Nanobody designs against an Enterococcus DUF1540 protein

The target was a DUF1540 domain-containing protein from Enterococcus.

Target sequence: MAIYYFNKKTDARGNHEVHVISCTHCPEDALFIGVFSTCEEALHKASTTHTSKSFDGCRYCCKDCHNG

Starting nanobody, numbered sequentially along the chain: QVQLVESGGGSVQAGGSLRLSCAASGNTSPDYAFGWFRQAPGKEREGVAALIPEFGLTYYADSVKGRFTVSLDNAKNTVYLQMNSLKPEDTALYYCAAGSPRHLANLRFREEDAYWGQGTQVTVSA

The predicted pose of the binder on its target:
């Protein structure tokens, strides 16, 4: 299990990146998603909570969920 | 209001050990995270370790993994940082902080998002 956040700013493709708490690429002002066993669960929670936003996993800490 | 009082800092030779304590008092929430942070002269404060008691989660900066262990004694409301195999690079002013894990992204609390201790100096000589 890990704590997940998303970047307030979007990347060049319009996606908010999802990170774990210890990711050095996670900005300090990232927004809390919750505690999950997988990044897929975190992305799902973020997407269902923020239906107007798009999400992608961080290429470093959420490799299995990174599509950008 | 939460008050944090650190102790256990001091001078030690490289390879030695120290245990820092952070006694918490006041209205500490069961969902608070506790973190240890350090700041060396001329450097930005960095997260060292965090403990999230609600979920039993611990996190460590890469530079201290395998050498430092964070723990909580609920009965004493005290957070510990056990520091083993100390190196001169570990020399810093160490802070304890407590706050919502909502604000602990990248193992960092902003000043306004957490309660902070006064800091305790750790000096590691070669």
């Amino acid at each position: 299990m890990a704590i997940y956040y998303f970047n307030k700013k979007t990347d060049a493709r319009g996606n908010h990146e999802v990170h774990v708490i210890s990711c050095t690429h996670c900005p300090e002002d990232a927004l809390f998603i919750g505690v999950f066993s997988t990044c897929e669960e975190a992305l799902h929670k973020a997407s269902t909570t923020h239906t107007s936003k798009s999400f992608d996993g961080c290429r470093y800490c959420c490799k299995d969920c990174h599509n950008g | 209001q939460v008050q944090l009082v650190e102790s256990g800092g001091g001078s030690v030779q490289a390879g030695g050990s120290l245990r820092l304590s952070c006694a918490a008092s006041g209205n500490t929430s069961p969902d608070y995270a506790f973190g240890w942070f350090r700041q060396a002269p001329g450097k930005e404060r960095e997260g060292v370790a965090a403990l999230i008691p609600e979920f039993g989660l611990t996190y460590y900066a890469d530079s201290v993994k395998g050498r430092f262990t964070v723990s909580l004694d609920n009965a004493k409301n005290t957070v510990y940082l056990q520091m083993n195999s100390l190196k001169p690079e570990d020399t810093a002013l160490y802070y304890c902080a407590a706050g919502s894990p909502r604000h602990l992204a990248n193992l960092r609390f902003r000043e306004e998002d957490a309660y902070w201790g006064q800091g305790t100096q750790v000096t590691v000589s070669a």

All structures and effects described here were predicted by computer, and none was measured.

T28I+R102S+N106S was predicted to destabilize the complex severely relative to the starting nanobody, the first incumbent. In the binder, Thr28 (CDR1) had made no steady contact, while Arg102 (CDR3) lay against target Phe32. Asn106 (CDR3) touched target Thr24 and Cys26 and hydrogen-bonded to the backbones of Ile21 and Cys26. Short serines may have given up some of this contact, but no reliable binding mode emerged to confirm it.

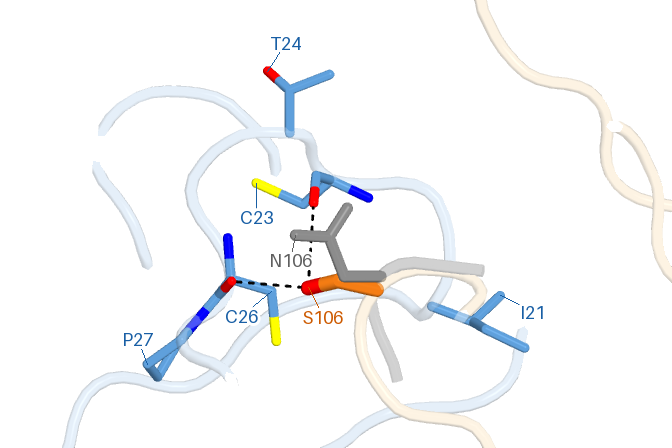
N106S beside target Ile21, Thr24 and Cys26, with the old side chain gray, the new one orange and target residues blue. Here and below, any dashes link polar atoms that lie close in one sampled model; a bond that most other predictions lack is treated as absent in the text.

A large destabilization was also predicted for P101F+A105L+N106S, all in CDR3. Binder Pro101 had formed a backbone hydrogen bond to target Tyr5, and Ala105 had rested against Tyr5 and Glu28. The design added bulk at both positions while shortening residue 106. Its placement was uncertain, and the effects could not be separated.

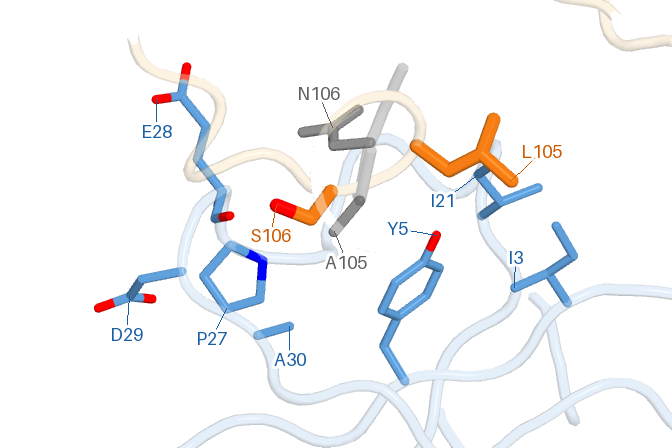
A105L and N106S overlaid on the incumbent's pose, near target Tyr5, Ile21 and Glu28.

L104Y+A105L+N106H was predicted to destabilize the complex sharply. Binder Leu104 had packed against target Ile21, so this design enlarged three consecutive contact residues in CDR3. Crowding is a plausible explanation, though the new contacts could not be established.

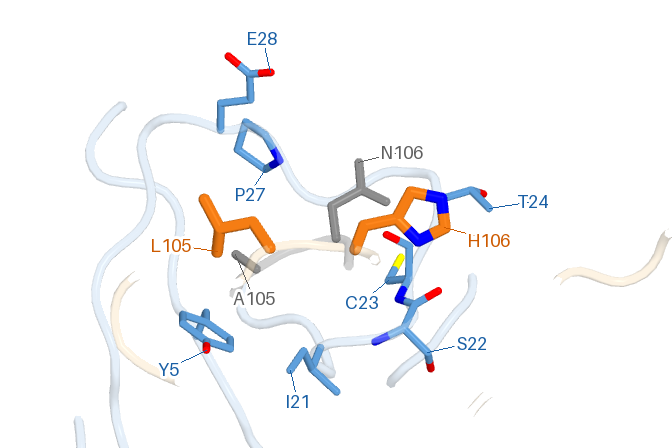
A105L and N106H near target Tyr5, Ile21, Thr24 and Glu28.

With R102L+A105L+R110P, the model predicted a less stable complex and found no dependable pose. Binder Arg102 had contacted target Phe32, whereas Arg110, further along CDR3, only grazed Glu28. Leucine may again have been too large at 105, or proline may have constrained the loop.

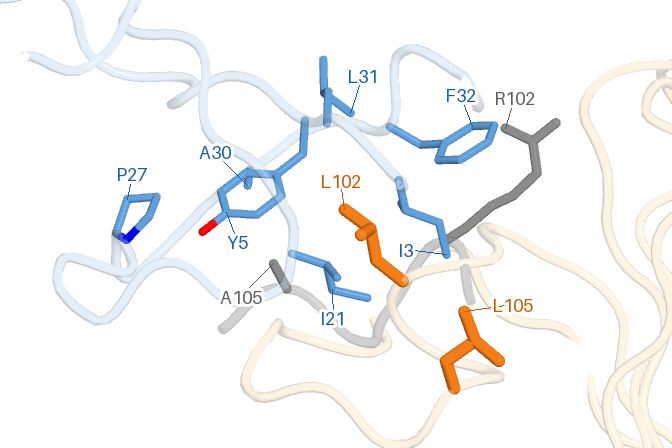
R102L and A105L near target Tyr5, Ile21 and Phe32.

Y59I alone was predicted to destabilize the complex greatly. Binder Tyr59, in CDR2, had lain against target Ile21 and hydrogen-bonded to the backbone of Ile3. Isoleucine is hydrophobic but lacks tyrosine's reach, flat ring and hydroxyl. The nanobody could no longer be placed with confidence, suggesting that hydrophobicity was not enough here.

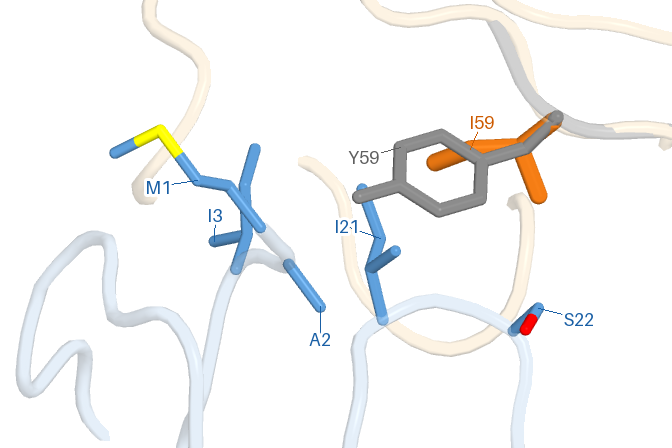
Y59I overlaid on the incumbent's pose, near target Ile3, Ile21 and Ser22.

For N106D+R108N+R110L, the prediction was a much less stable complex. Binder Arg108, in CDR3, had formed a salt bridge with target Glu28. Removing two arginines and adding an aspartate made the loop more negative near that glutamate, which may explain why no convincing pose remained.

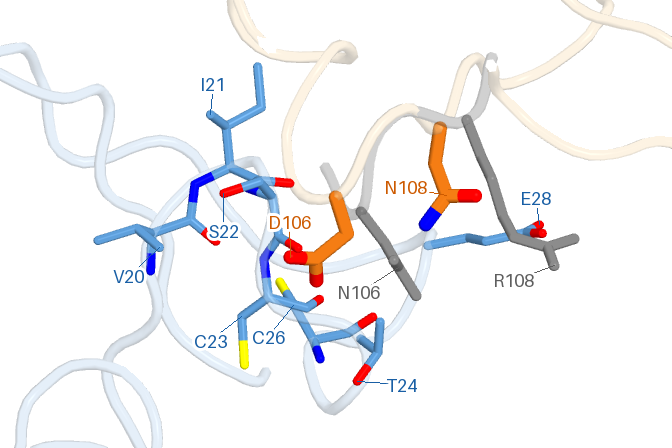
N106D and R108N overlaid on the incumbent's pose, near target Ile21, Cys26 and Glu28.

Y59A+L104F+A105I was predicted to destabilize the complex heavily and had no well-defined pose. It removed the binder tyrosine that contacted target Ile3 and Ile21, and enlarged the residues facing Ile21 and Tyr5. Given the Y59I result, losing the tyrosine could have been sufficient, so little was learned about the other substitutions.

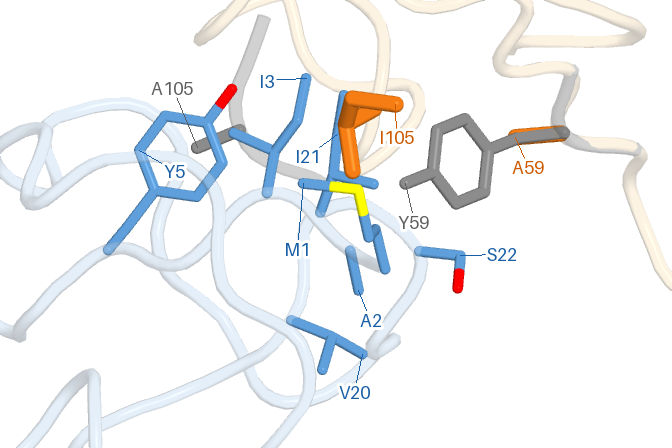
A105I and Y59A overlaid on the incumbent's pose, near target Ile3, Tyr5 and Ile21.

The model predicted strong destabilization for S100D+N106S+R108G. Binder Ser100, in CDR3, had no steady target contact, but the other substitutions shortened Asn106 beside target Cys26 and removed the arginine paired with Glu28. Losing that salt bridge was one possible cause, although the pose was too uncertain to tell.

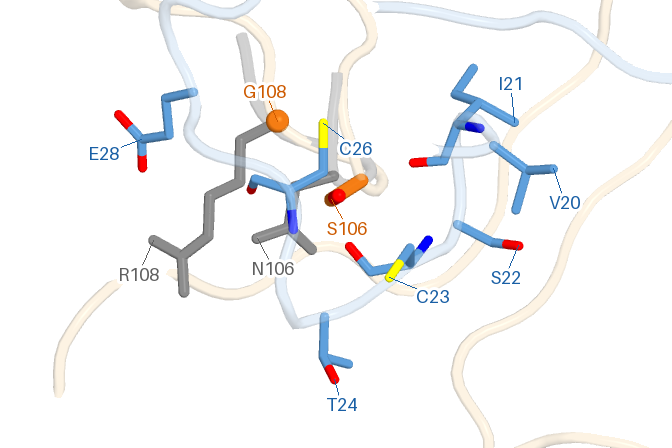
N106S and R108G overlaid on the incumbent's pose, near target Ile21, Cys26 and Glu28.

P101F+A105F+N106S was predicted to leave the complex far less stable. It put aromatic rings at two binder positions that had contacted target Tyr5, and no trustworthy pose resulted. As in the earlier design with leucine at 105, a large side chain may not have fitted where alanine had been.

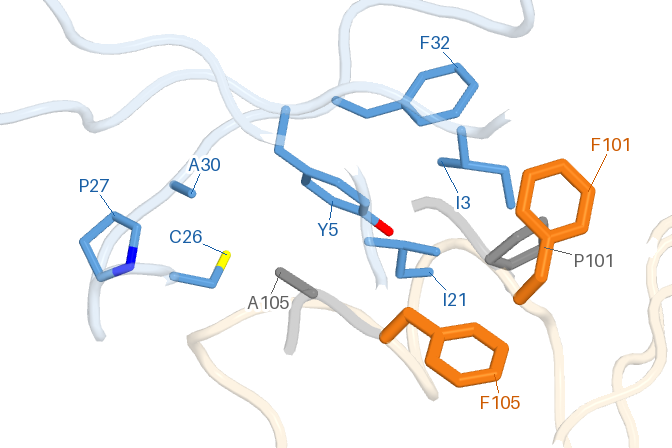
P101F and A105F near target Ile3, Tyr5 and Phe32.

P101F alone was predicted to stabilize the complex greatly, and this design became the incumbent. Binder Phe101 kept the backbone hydrogen bond to target Tyr5 and added packing against Ile3 and Phe32. Its ring apparently covered a hydrophobic patch on the target's strands that proline had left unused. The earlier losses with P101F therefore probably arose from the accompanying substitutions at 105, 106 or both.

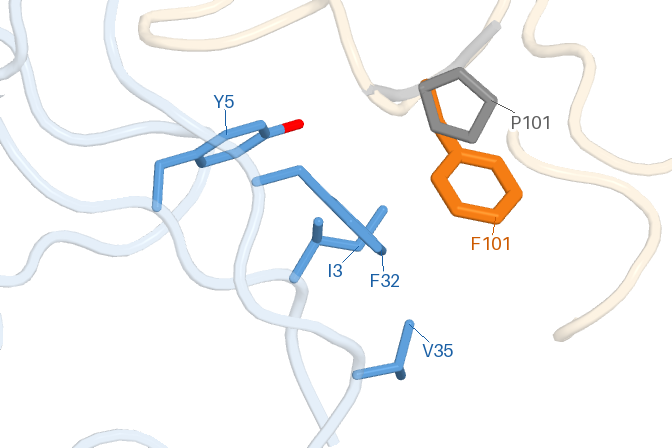
P101F beside target Ile3, Tyr5, Phe32 and Val35.

I52L+L104F+N106G was predicted to stabilize the complex further and was carried forward as the new incumbent. In CDR2, binder Leu52 only brushed target Ile3 and Ile21, where Ile52 had packed against Ile3. Phe104 retained the contact with Ile21. Gly106 gave up the contacts with Thr24 and Cys26 but preserved the backbone-to-backbone hydrogen bond with Ile21.

Elsewhere in the binder, Phe55 gained contact with target Ile3, Tyr59 reached Ser22, and Arg108 hydrogen-bonded to the Cys26 backbone. Glycine may have let the loop settle differently, but no substitution could be credited individually. The Asn106 side chain was evidently dispensable in this setting.

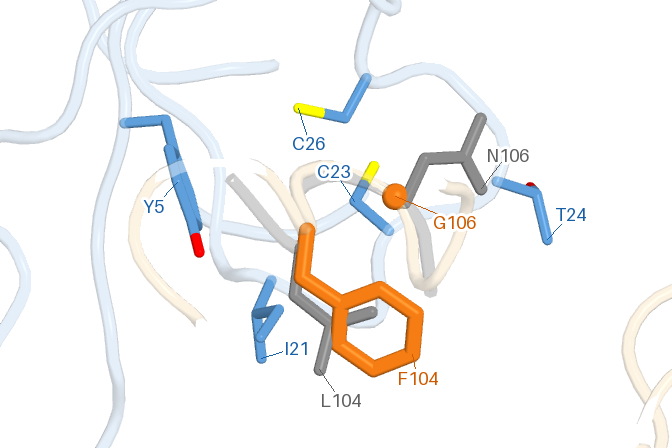
N106G and L104F near target Ile21, Thr24 and Cys26.

R110A, made on that incumbent, was predicted to destabilize the complex. Binder Arg110 had by then been packing against target Glu28, and alanine replaced that contact with a backbone hydrogen bond to the same residue. The bond apparently did not make up for losing a long, positive side chain beside the glutamate.

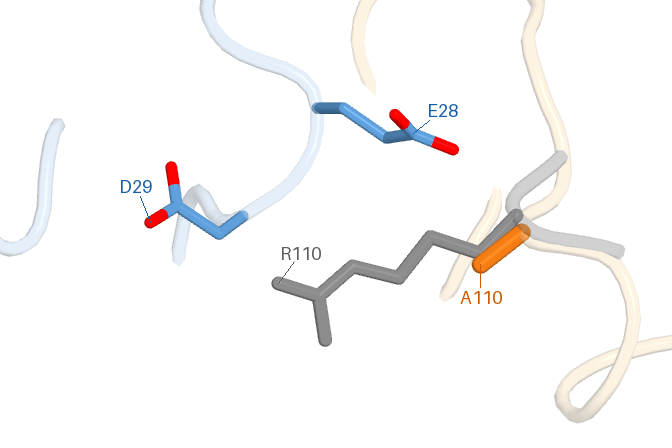
R110A beside target Glu28 and Asp29.

A steep loss of stability was predicted for Y59H+F104E+R108K. Binder Tyr59 had covered target Ile21 and Ser22, Phe104 had also touched Ile21, and Arg108 had bonded to the Cys26 backbone. Histidine and glutamate made the surroundings of hydrophobic Ile21 more polar, while lysine kept arginine's charge without its hydrogen-bonding geometry. Any of these could have caused the loss of a reliable pose.

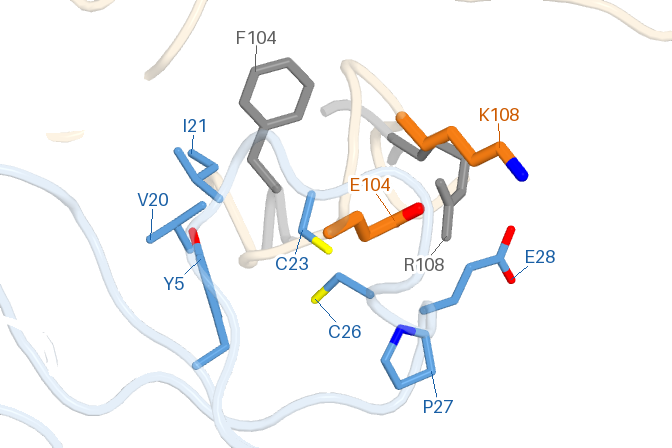
R108K and F104E overlaid on the incumbent's pose, near target Ile21, Cys26 and Glu28.

F55D+F104R+R108V was predicted to destabilize the complex drastically. Binder Phe55, in CDR2, had rested on target Ile3 and Val35, and Phe104 on Ile21. Charged replacements probably suited these nonpolar surfaces poorly, and valine's side chain could not reproduce arginine's bond to Cys26. The design's own contacts remained unresolved.

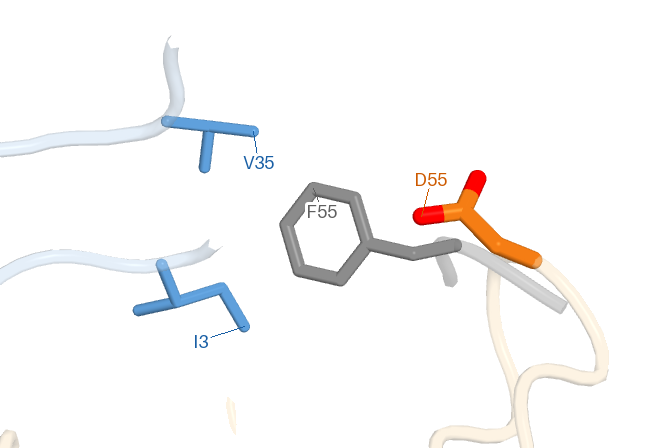
F55D overlaid on the incumbent's pose, beside target Ile3 and Val35.

The single substitution A105M was predicted to make the complex much less stable. Binder Ala105 had sat against target Tyr5, and with methionine there the model found no secure placement. That even a flexible hydrophobic side chain fared so badly suggested a tight space, consistent with the losses in every design carrying leucine, isoleucine or phenylalanine here.

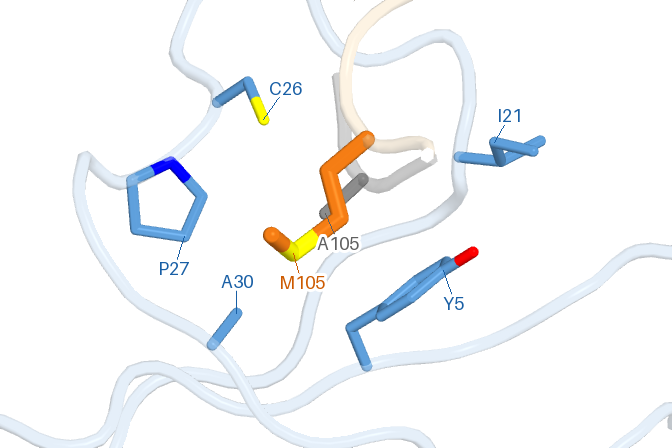
A105M near target Tyr5, Ile21, Pro27 and Ala30.

S100D+H103L+R110A was predicted to stabilize the complex and replaced the incumbent. Binder positions 100 and 103, both in CDR3, made no steady target contact before or after, and Ala110 only grazed target Glu28 where arginine had packed against it. The contacts did not explain the gain. Since R110A alone had been unfavorable on the same incumbent, the benefit presumably came from S100D, H103L or their combination, perhaps through loop shape.

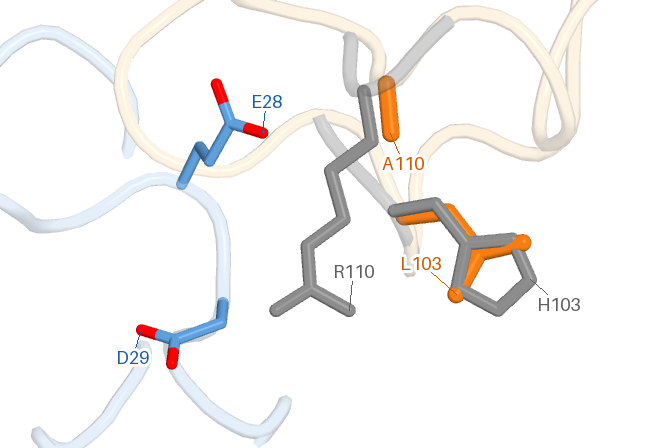
R110A and H103L, shown with target Glu28 and Asp29.

L52M+L107G+R108S was predicted to destabilize the complex severely, with no credible pose. Binder Leu52 had been only lightly engaged. Leu107, in CDR3, had packed against target Ile21 and Ser22 and paired its backbone with that of Ile21, while Arg108 had contacted Cys26 and Glu28. Glycine and serine removed most of this side-chain surface, which seemed a likelier cause than the methionine.

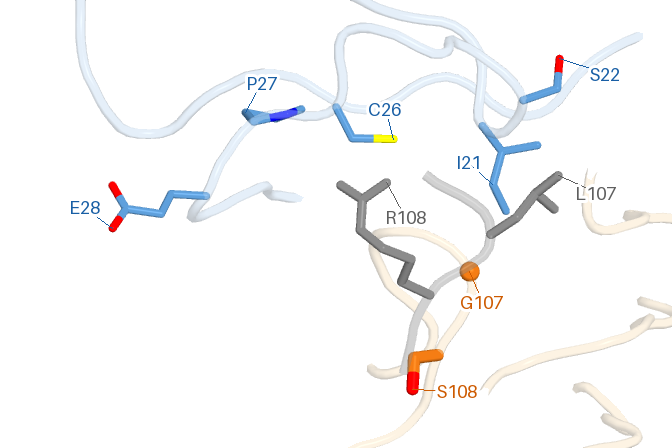
L107G and R108S near target Ile21, Ser22, Cys26 and Glu28.

The best design overall carried I52L+S100D+P101F+H103L+L104F+N106G+R110A. It had a confidently modelled interface and was predicted to form a far more stable complex than the starting nanobody.

Final sequence: QVQLVESGGGSVQAGGSLRLSCAASGNTSPDYAFGWFRQAPGKEREGVAALLPEFGLTYYADSVKGRFTVSLDNAKNTVYLQMNSLKPEDTALYYCAAGDFRLFAGLRFAEEDAYWGQGTQVTVSA

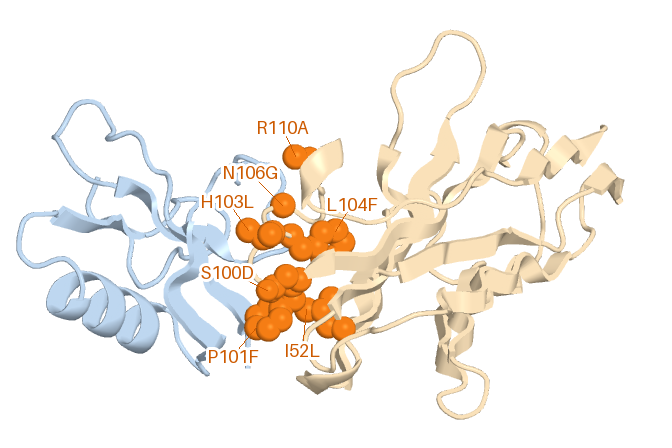
The whole final complex, with the target pale blue, the binder pale orange and the side chains that differ from the start as orange spheres.

For this target, the predictions favored hydrophobic cover in two areas. On the strands, binder Phe101 met target Ile3 and Phe32, Phe55 met Ile3 and Val35, and Arg102 lay against Phe32. Of these, only Phe101 had a benefit shown in isolation. Around target Ile21, the favored residues were tyrosine at binder position 59, a large hydrophobic residue at 104 and leucine at 107. Backbone hydrogen bonds ran from binder residues 106 and 107 to target Ile21, and from 101 to Tyr5.

The predictions also favored a small alanine at binder position 105 against target Tyr5, glycine at 106 alongside its companion substitutions, and arginine at 108 reaching Cys26 and Glu28. They argued most directly against enlarging Ala105 or replacing Tyr59. Designs that put charge at 55 or 104, stripped the side chain from 107 or replaced Arg108 also fared poorly, although those substitutions were only ever tested in combinations.